The target is the Imm33 domain-containing immunity protein from Neisseriaceae.

Target sequence: MNTFAQALSHALDRCIAARTVYNQGDAVGFLYREEPVFEHDSGWRFFSGEESDEYAADPANFTVCSVSEIVQANPAVAPLLEQPAGGAWEADGEGGFRTVDDWQPQD

Starting binder sequence: SLSKKEQALIMLNAATAELDAAMMAILAVLPLYGRVGYKRPLSKDEEKAYEKALKRAKEMIKLIKRIKEMYEEAEAEEAANN

Here is the predicted structure of the unmutated complex.
């Protein structure tokens, strides 16, 4: 993939990641997919799984990045990326993920 | 001195940065569903900030589409000259 095609692919597939994952390099331990906010938002939101409620409530602790950046560092998430919005998953302790059955966003 | 392809790449990187900034502005007012799964009503000021950020994001998406066209035109010109 040439440099422009790579940059375009990056721009077209945005997600949100906790800085524990993106900046500190912690493995993804929790992820969910919500409806995209706009056309190039994948809806994917990635966490280490160890974030406190207080940490998770502060937008400064999160960043926008490409899904490909997350997958490159966390190949175990790749099989989940075709799942529709509304689901959530957590690390199973064996290198994979399991569905979080009771997860629902609340108003 | 920059080719049309090089200009397109620079513009794409700049537009992507602006899209990310707009998305961060949306995130500041639209809480994540994380482990708590909570969402609260926005204040009027937060609604204005959200609308402004969403408008900016849409502008950058549109710009990215034009930059893609610019790059494709440059490729066609190079192909025609070879």
């Amino acid at each position: 993939m040439n440099t422009f095609a790579q940059a375009l692919s990056h721009a077209l597939d945005r997600c949100i990641a906790a800085r524990t994952v993106y900046n500190q390099g912690d493995a993804v331990g929790f992820l969910y997919r919500e409806e995209p906010v706009f056309e190039h938002d994948s809806g994917w939101r990635f966490f280490s799984g160890e974030e406190s409620d207080e940490y998770a409530a502060d937008p400064a602790n999160f960043t926008v990045c490409s899904v490909s950046e997350i997958v490159q560092a966390n190949p175990a998430v790749a099989p989940l990326l075709e799942q529709p919005a509304g689901g959530a998953w957590e690390a199973d302790g064996e290198g994979g993920f399991r569905t979080v059955d009771d997860w629902q966003p609340q108003d | 001195s920059l080719s049309k392809k090089e200009q397109a790449l620079i513009m794409l990187n700049a537009a992507t940065a602006e899209l990310d900034a707009a998305m961060m502005a949306i995130l500041a007012v639209l809480p994540l569903y994380g482990r708590v799964g909570y969402k609260r009503p926005l204040s009027k000021d937060e609604e204005k900030a959200y609308e402004k950020a969403l408008k900016r994001a849409k502008e950058m998406i549109k710009l990215i589409k034009r930059i893609k066209e610019m790059y494709e035109e440059a490729e066609a010109e190079e192909a025609a000259n070879n």

Every structure and outcome here is an in silico prediction from a model's assessment of the interface, not a measurement.

Trial 1 edits the binder's Lys39 to His, Ile64 to Ala and Tyr71 to Trp. Lys39, in the loop, lies against target Asp107; on helix 2, Ile64 grazes target Leu8 and Ala11, and Tyr71 rests on target Phe4. The variant underperforms in silico, leaving the starting design as the incumbent. His39 and Trp71 keep the old partners, but Ala64 has no steady contact and binder Leu9 loses target Thr3. Thinner hydrophobic packing may be responsible.

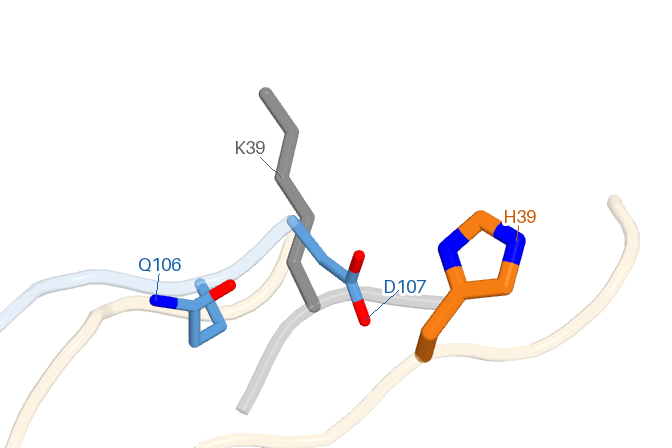
Lys39 to His beside target Gln106 and Asp107, with the old side chain gray, the new one orange and target residues blue. Dashes in these pictures mark polar contacts in a single prediction; the text follows the consensus of the predictions, so the two can differ.

Trial 2 changes Ala8 to Tyr on helix 1, where alanine only brushes target Phe4. Predicted binding is essentially unchanged, and the incumbent stays. Tyrosine also just brushes Phe4, so the added ring apparently finds little to stack against.

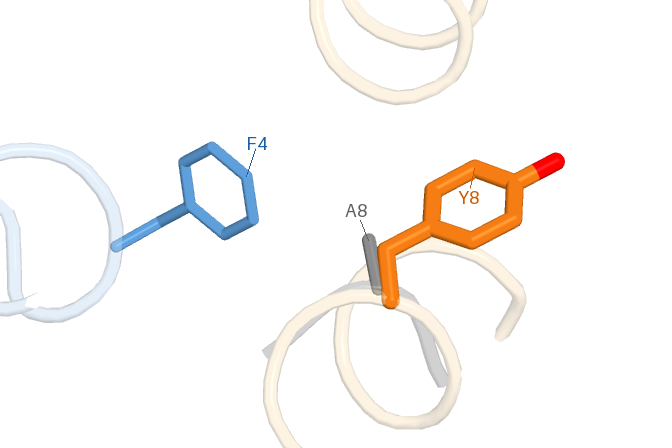
Ala8 to Tyr beside target Phe4.

Trial 3 combines Met24 to Val with Tyr33 to Met. Met24, on helix 1, covers target Phe62, Thr63 and Val64. Tyr33, in the loop, makes a backbone hydrogen bond to target Tyr32 and nestles against that residue, Trp103 and Pro105. The result is a predicted loss, and neither edit is kept. Met33 preserves those contacts, whereas Val24 scarcely reaches target Val64, which points to the short, branched valine as the likelier cause.

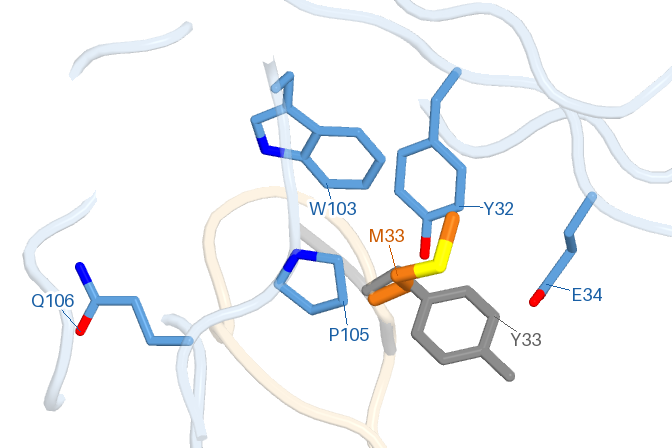
Tyr33 to Met among target Tyr32, Trp103 and Pro105.

Trial 4 makes Thr16 to Glu, Tyr33 to Pro and Ala57 to Ser. Thr16 on helix 1 touches target Ala11, Tyr33 bonds to target Tyr32, and Ala57 on helix 2 meets target Phe38. The modelled interaction gets weaker, so the incumbent stands. The binder shifts: Glu16 forms a salt bridge with target Arg14, Pro33 moves onto target Ile16, Phe47 and Phe62, and binder positions 19 and 57 leave Phe38. Proline restricts the backbone and lacks an amide hydrogen, which could explain the vanished bond to Tyr32, though any of the edits may drive the shift.

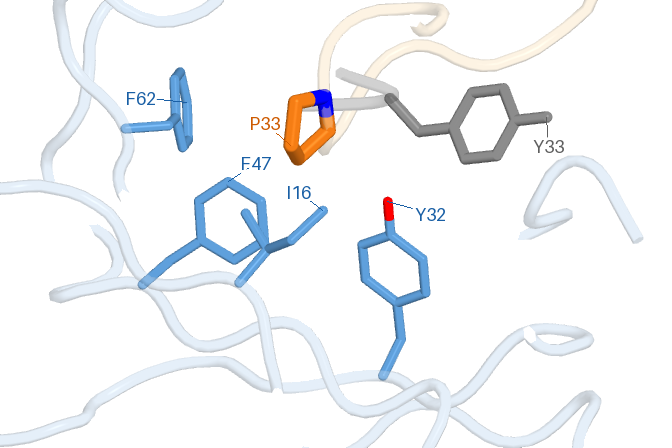
Tyr33 to Pro with target Ile16, Tyr32, Phe47 and Phe62, the old binder laid onto the new pose.

Trial 5 tests Leu54 to Tyr on helix 2, at the fringe of target Val37 and Phe38. The two designs are about level by the score, and the edit is dropped. Tyr54 settles against Val37 and binder Tyr71 gains a hydrogen bond to target Asn2, but these contacts seem to add little.

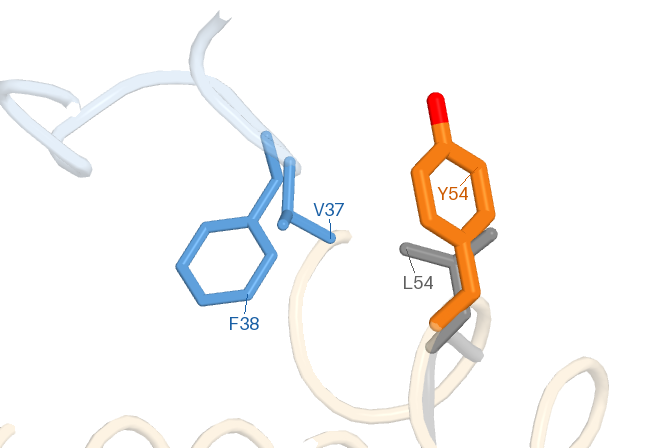
Leu54 to Tyr beside target Val37 and Phe38.

Trial 6 brings together Ala8 to Leu, Tyr33 to Ala and Leu63 to Glu. Ala8 skims target Phe4, Tyr33 lies among target Tyr32, Trp103 and Pro105, and Leu63 on helix 2 has no stable partner. There is no clear predicted gain or loss, and the incumbent remains. Leu8 and Glu63 add no firm contact. Ala33 gives up the aromatic packing but retains Pro105 and the backbone bond to Tyr32. The ring may therefore be dispensable, unless the other edits offset its removal.

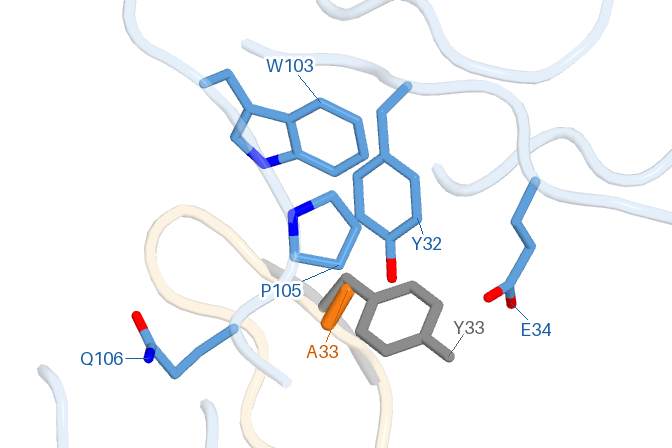
Tyr33 to Ala among target Tyr32, Trp103 and Pro105.

Trial 7 edits Leu30 to Met, Tyr33 to Trp and Ile61 to Val. Loop residue Leu30 has no lasting contact, Tyr33 sits by target Tyr32, Trp103 and Pro105, and Ile61 on helix 2 meets target Phe38, Glu39 and His40. Predicted binding is improved, and the variant becomes the incumbent. Trp33 keeps the tyrosine's contacts and extends to target Gln106, Met30 grazes target Val37, and Val61 holds the same partners. The broader indole may cover the target's C-terminal tail better, but its contribution is not isolated.

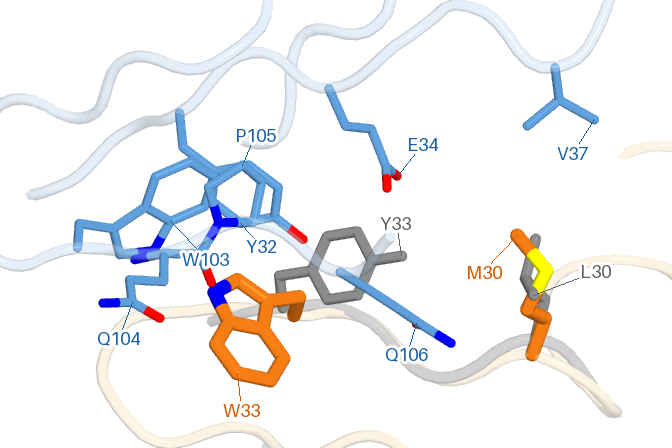
Tyr33 to Trp and Leu30 to Met with target Tyr32, Val37, Trp103, Pro105 and Gln106.

Trial 8 pairs Leu19 to Phe with Met24 to Gly on helix 1. In the incumbent, Leu19 touches target Phe38 and His40, and Met24 touches target Thr63 and Val64. The pair is inferior by the score and is discarded. Phe19 retains only Phe38, Gly24 has no steady contact, and binder Met23 loses target Ile16 and Asp41. Glycine removes packing and tends to destabilize helices, while the phenyl ring may disturb its neighbours.

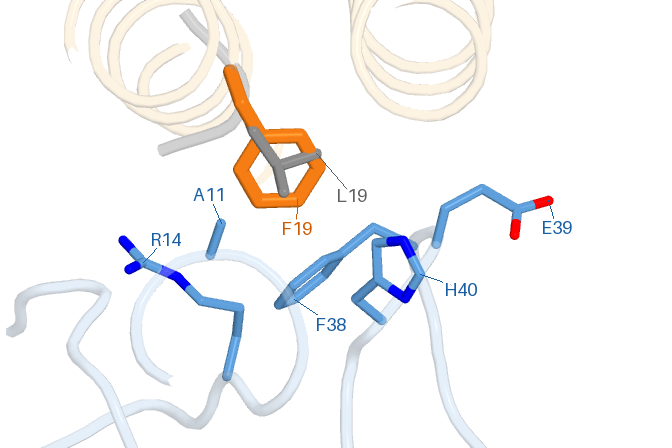
Leu19 to Phe near target Arg14, Phe38 and His40.

Trial 9 changes Asp20 to Trp and Met23 to Tyr on helix 1. Asp20 forms a salt bridge with target Arg14 and touches target Val64; Met23 is surrounded by target Arg14, Ile16, Phe38, Asp41 and Val64. A large predicted loss follows, and the incumbent holds. Trp20 lies on target Val64 and Cys65 but cannot replace the charge pair. Tyr23 hydrogen-bonds to the backbone of target Glu39 while losing Ile16 and Asp41. Rigid rings probably fit poorly where an acid and a flexible chain sat.

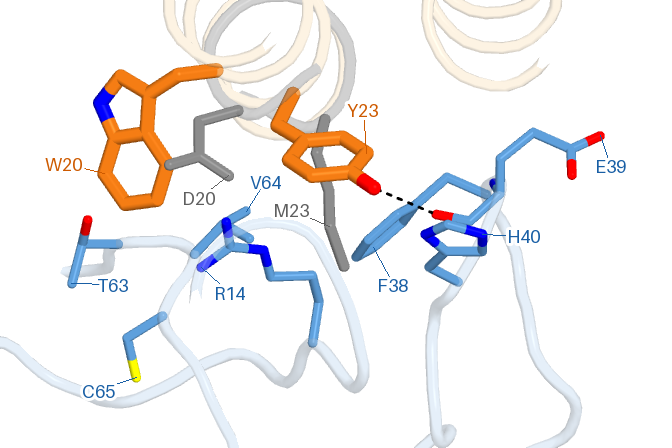
Met23 to Tyr and Asp20 to Trp with target Arg14, Phe38, Glu39, Val64 and Cys65.

Trial 10 tries Met24 to Trp and Trp33 to Ile. Met24 rests on target Thr63 and Val64, while Trp33 spans target Tyr32, Trp103, Pro105 and Gln106. Predicted binding is reduced, so both edits are dropped. Trp24 adds target Phe62, but Ile33 lets go of Gln106, and binder Lys39 loses a salt bridge to target Glu34. A looser loop may outweigh the extra helix contact.

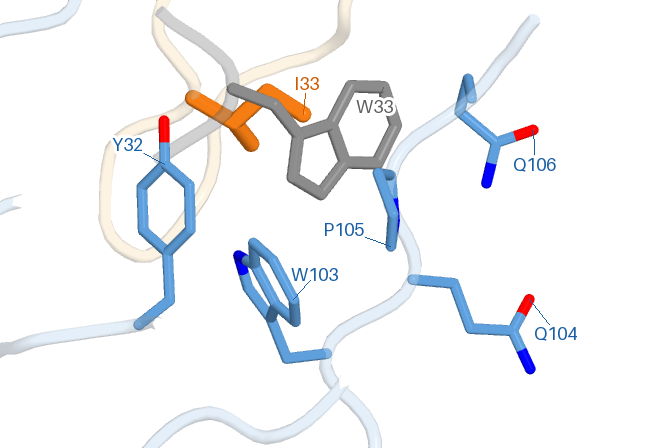
Trp33 to Ile among target Tyr32, Trp103, Pro105 and Gln106.

Trial 11 makes Leu9 to Gly and Ala57 to Lys. Leu9, on helix 1, covers target Thr3 and Phe4, and Ala57 sits against target Phe38. The variant underperforms severely in silico and is set aside. The model cannot place the binder reliably, so there are no new contacts to read. Glycine would strip away hydrophobic cover, and a long, charged lysine could crowd Phe38.

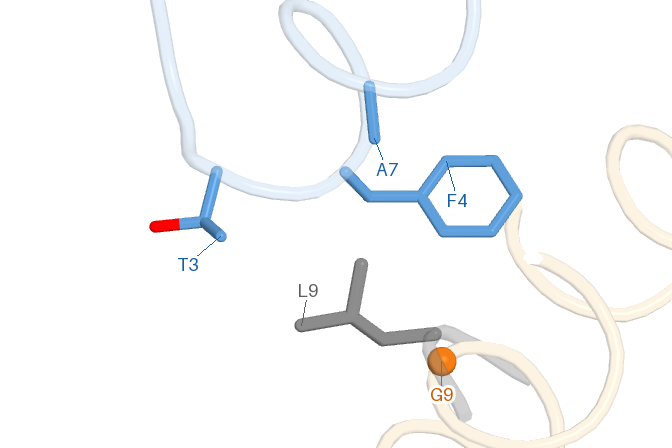
Leu9 to Gly near target Thr3, Phe4 and Ala7, the variant laid onto the earlier design's pose.

Trial 12 combines Asp20 to Tyr, Met23 to Ile and Val36 to Asn. Asp20 pairs with target Arg14, Met23 reaches among target Ile16, Phe38 and Val64, and loop residue Val36 skims target Asp53. The modelled interaction gets much weaker, and the incumbent stays. No dependable bound arrangement emerges. As in trial 9, replacing both the acid and the methionine is the likely cost, though neither trial separates the two.

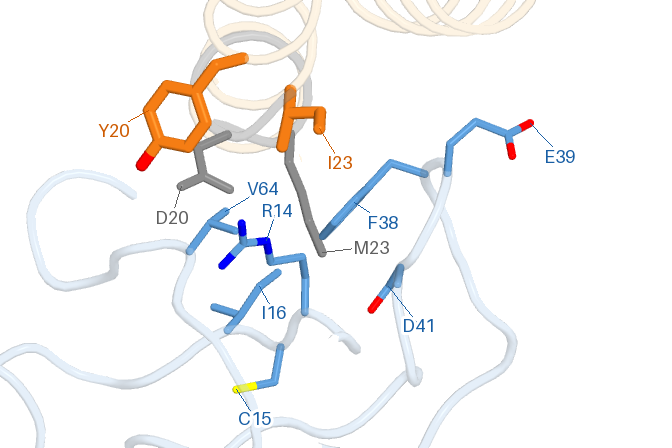
Met23 to Ile and Asp20 to Tyr with target Arg14, Ile16, Phe38 and Val64.

Trial 13 edits only Lys39 to Arg, where the incumbent's lysine forms a salt bridge with target Glu34. This yields a predicted gain and a new incumbent. Arg39 bridges both target Glu34 and Asp107, and its backbone hydrogen-bonds to that of target Gln106. Binder Trp33 also gains hydrogen bonds to Asp107 and the Gln106 backbone. Arginine's long reach and broad guanidinium group plausibly suit this acidic patch better than lysine's compact amine.

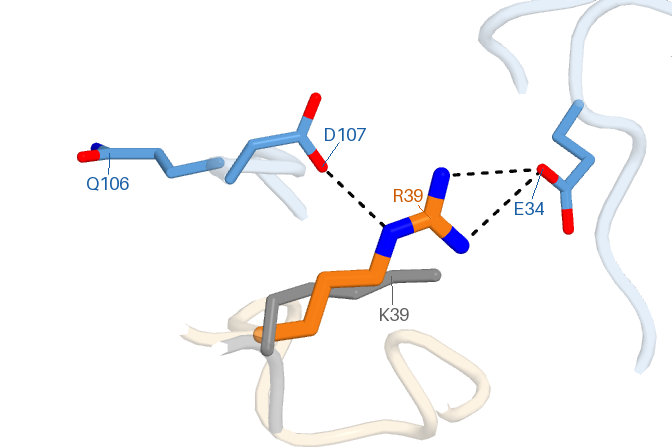
Lys39 to Arg with target Glu34, Gln106 and Asp107.

Trial 14 changes Ala8 to Leu and Trp33 to Met. Ala8 now rests on target Phe4; Trp33 contacts target Tyr32, Glu34, Trp103 and Pro105 and bonds to target Gln106 and Asp107. The variant outperforms the incumbent in silico and replaces it. Leu8 only grazes Phe4. Met33 keeps the backbone bond to Tyr32 and most of the packing but releases Gln106 and Asp107, and binder Arg39 loses its bridge to Asp107. Although binder Leu27 picks up target Phe62, the contacts do not readily explain the gain. Both new residues appeared in earlier discarded variants, so context may matter.

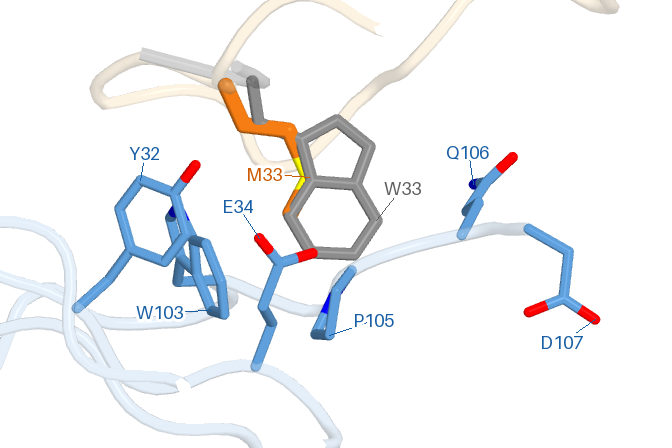
Trp33 to Met among target Tyr32, Glu34, Trp103, Pro105 and Asp107.

Trial 15 pairs Ile64 to Phe with Tyr71 to Glu. Ile64 now touches target His40, and Tyr71 lies against target Phe4. Predicted binding is reduced, and neither edit carries forward. Phe64 keeps His40 and adds target Ala11, while Glu71 still meets Phe4. A carboxylate is a poor partner for that nonpolar ring and may be the liability, though the bulk of Phe64 could also contribute.

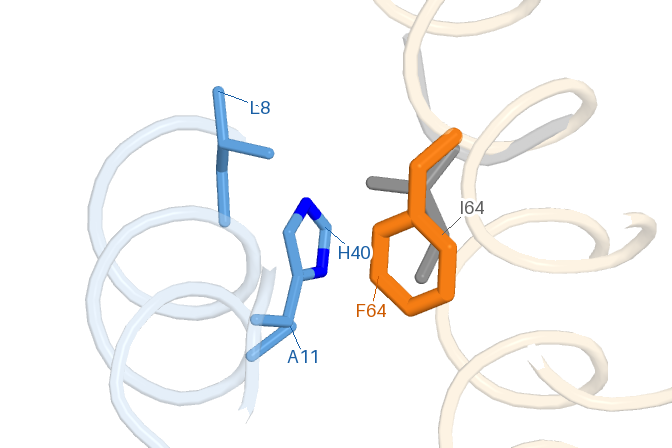
Ile64 to Phe near target Leu8, Ala11 and His40.

Trial 16 makes Leu27 to Gln, Met33 to Ala and Ile67 to Val. Leu27 on helix 1 contacts target Pro59 and Phe62, Met33 lies among target Tyr32, Glu34, Trp103 and Pro105, and Ile67 on helix 2 meets target Phe4. By the score the variant is far inferior, so the incumbent stands. Gln27 trades Phe62 for target Ile16, Ala33 retains only Pro105 and its backbone bond, and Val67 stays on Phe4. Since Ala33 was tolerated in trial 6, a polar glutamine on a hydrophobic patch is a likelier cause, perhaps compounded by the two shortened side chains.

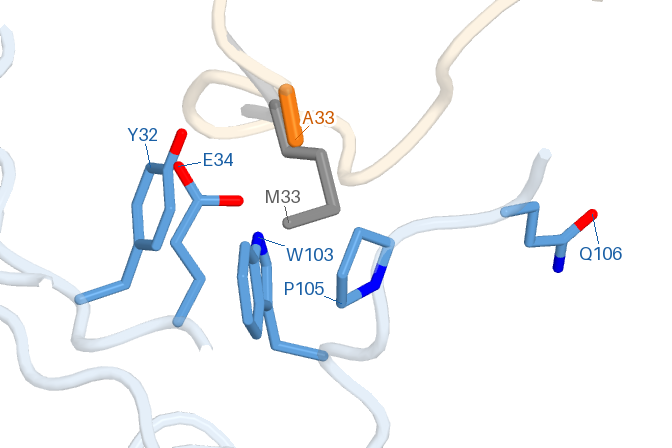
Met33 to Ala among target Tyr32, Glu34, Trp103 and Pro105.

Trial 17 tests Leu9 to Glu and Val61 to Arg. Leu9 sits on target Thr3 and Phe4, and Val61 on target Phe38, Glu39 and His40. The predicted loss is large, and the variant is discarded. Its position on the target is too uncertain to assign contacts. Arginine might in principle pair with Glu39, but burying charges beside the two phenylalanines probably costs more.

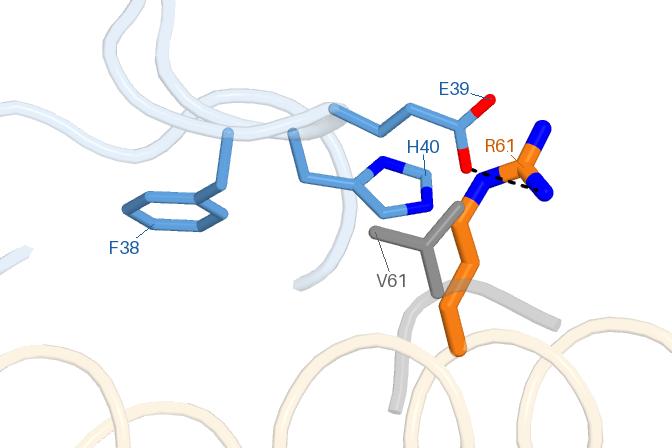
Val61 to Arg beside target Phe38, Glu39 and His40.

Trial 18 edits Arg35 to Lys and Lys68 to Leu. In the loop, Arg35 lies on target Phe30, hydrogen-bonds to the backbone of target Gly49 and forms a salt bridge with target Glu90; Lys68 on helix 2 touches target Leu8. The modelled interaction gets weaker, and the incumbent is retained. Leu68 keeps the same partner, but Lys35 holds only Phe30. Positive charge alone seems insufficient without the reach and hydrogen-bonding geometry of guanidinium, although the edit is not tested by itself.

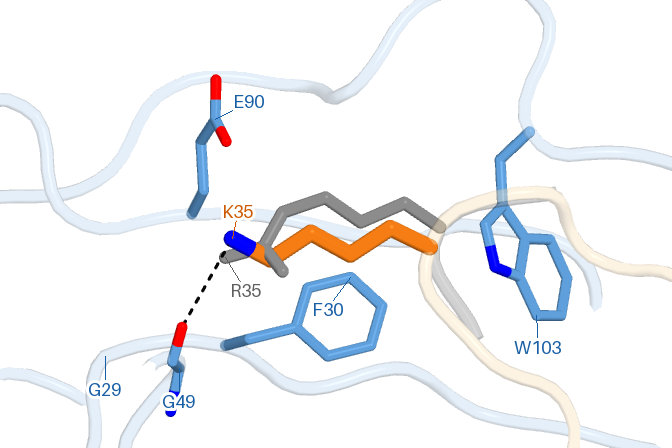
Arg35 to Lys with target Phe30, Gly49 and Glu90.

The best design overall comes from trial 14, with net edits of Ala8 to Leu, Leu30 to Met, Tyr33 to Met, Lys39 to Arg and Ile61 to Val. Its predicted binding is greatly improved over the start, and its interface is modelled with confidence.

Final binder sequence: SLSKKEQLLIMLNAATAELDAAMMAILAVMPLMGRVGYRRPLSKDEEKAYEKALKRAKEMVKLIKRIKEMYEEAEAEEAANN

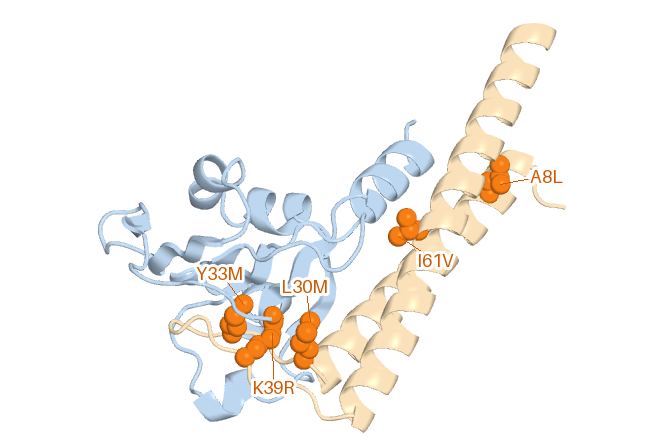
The whole final complex, with the target pale blue, the binder pale orange and side chains that differ from the start as orange spheres.

The predictions favor a largely hydrophobic face across both helices. Binder Leu9, Leu12, Ile67 and Tyr71 gather around target Phe4, while binder Leu19, Leu54, Ala57 and Val61 enclose target Phe38. Flexible methionines at binder positions 23 and 24, together with Leu27, cover the target strands bearing Ile16, Phe62 and Val64, and an acid at binder position 20 pairs with target Arg14.

In the binder's loop, the predictions favor arginine at 39, facing target Glu34, which is the only gain traced to a single edit, and probably arginine at 35, facing target Glu90. Position 33 accepts several side chains depending on context, with methionine in the best design, and its backbone bond to target Tyr32 appears worth preserving.

The things to avoid are inferred from combined edits: glycine at binder position 9 or 24, a short side chain at 24, proline at 33, aromatic replacements for Asp20, rigid or branched replacements for Met23, and new charged or polar groups at 9, 27, 57, 61 or 71.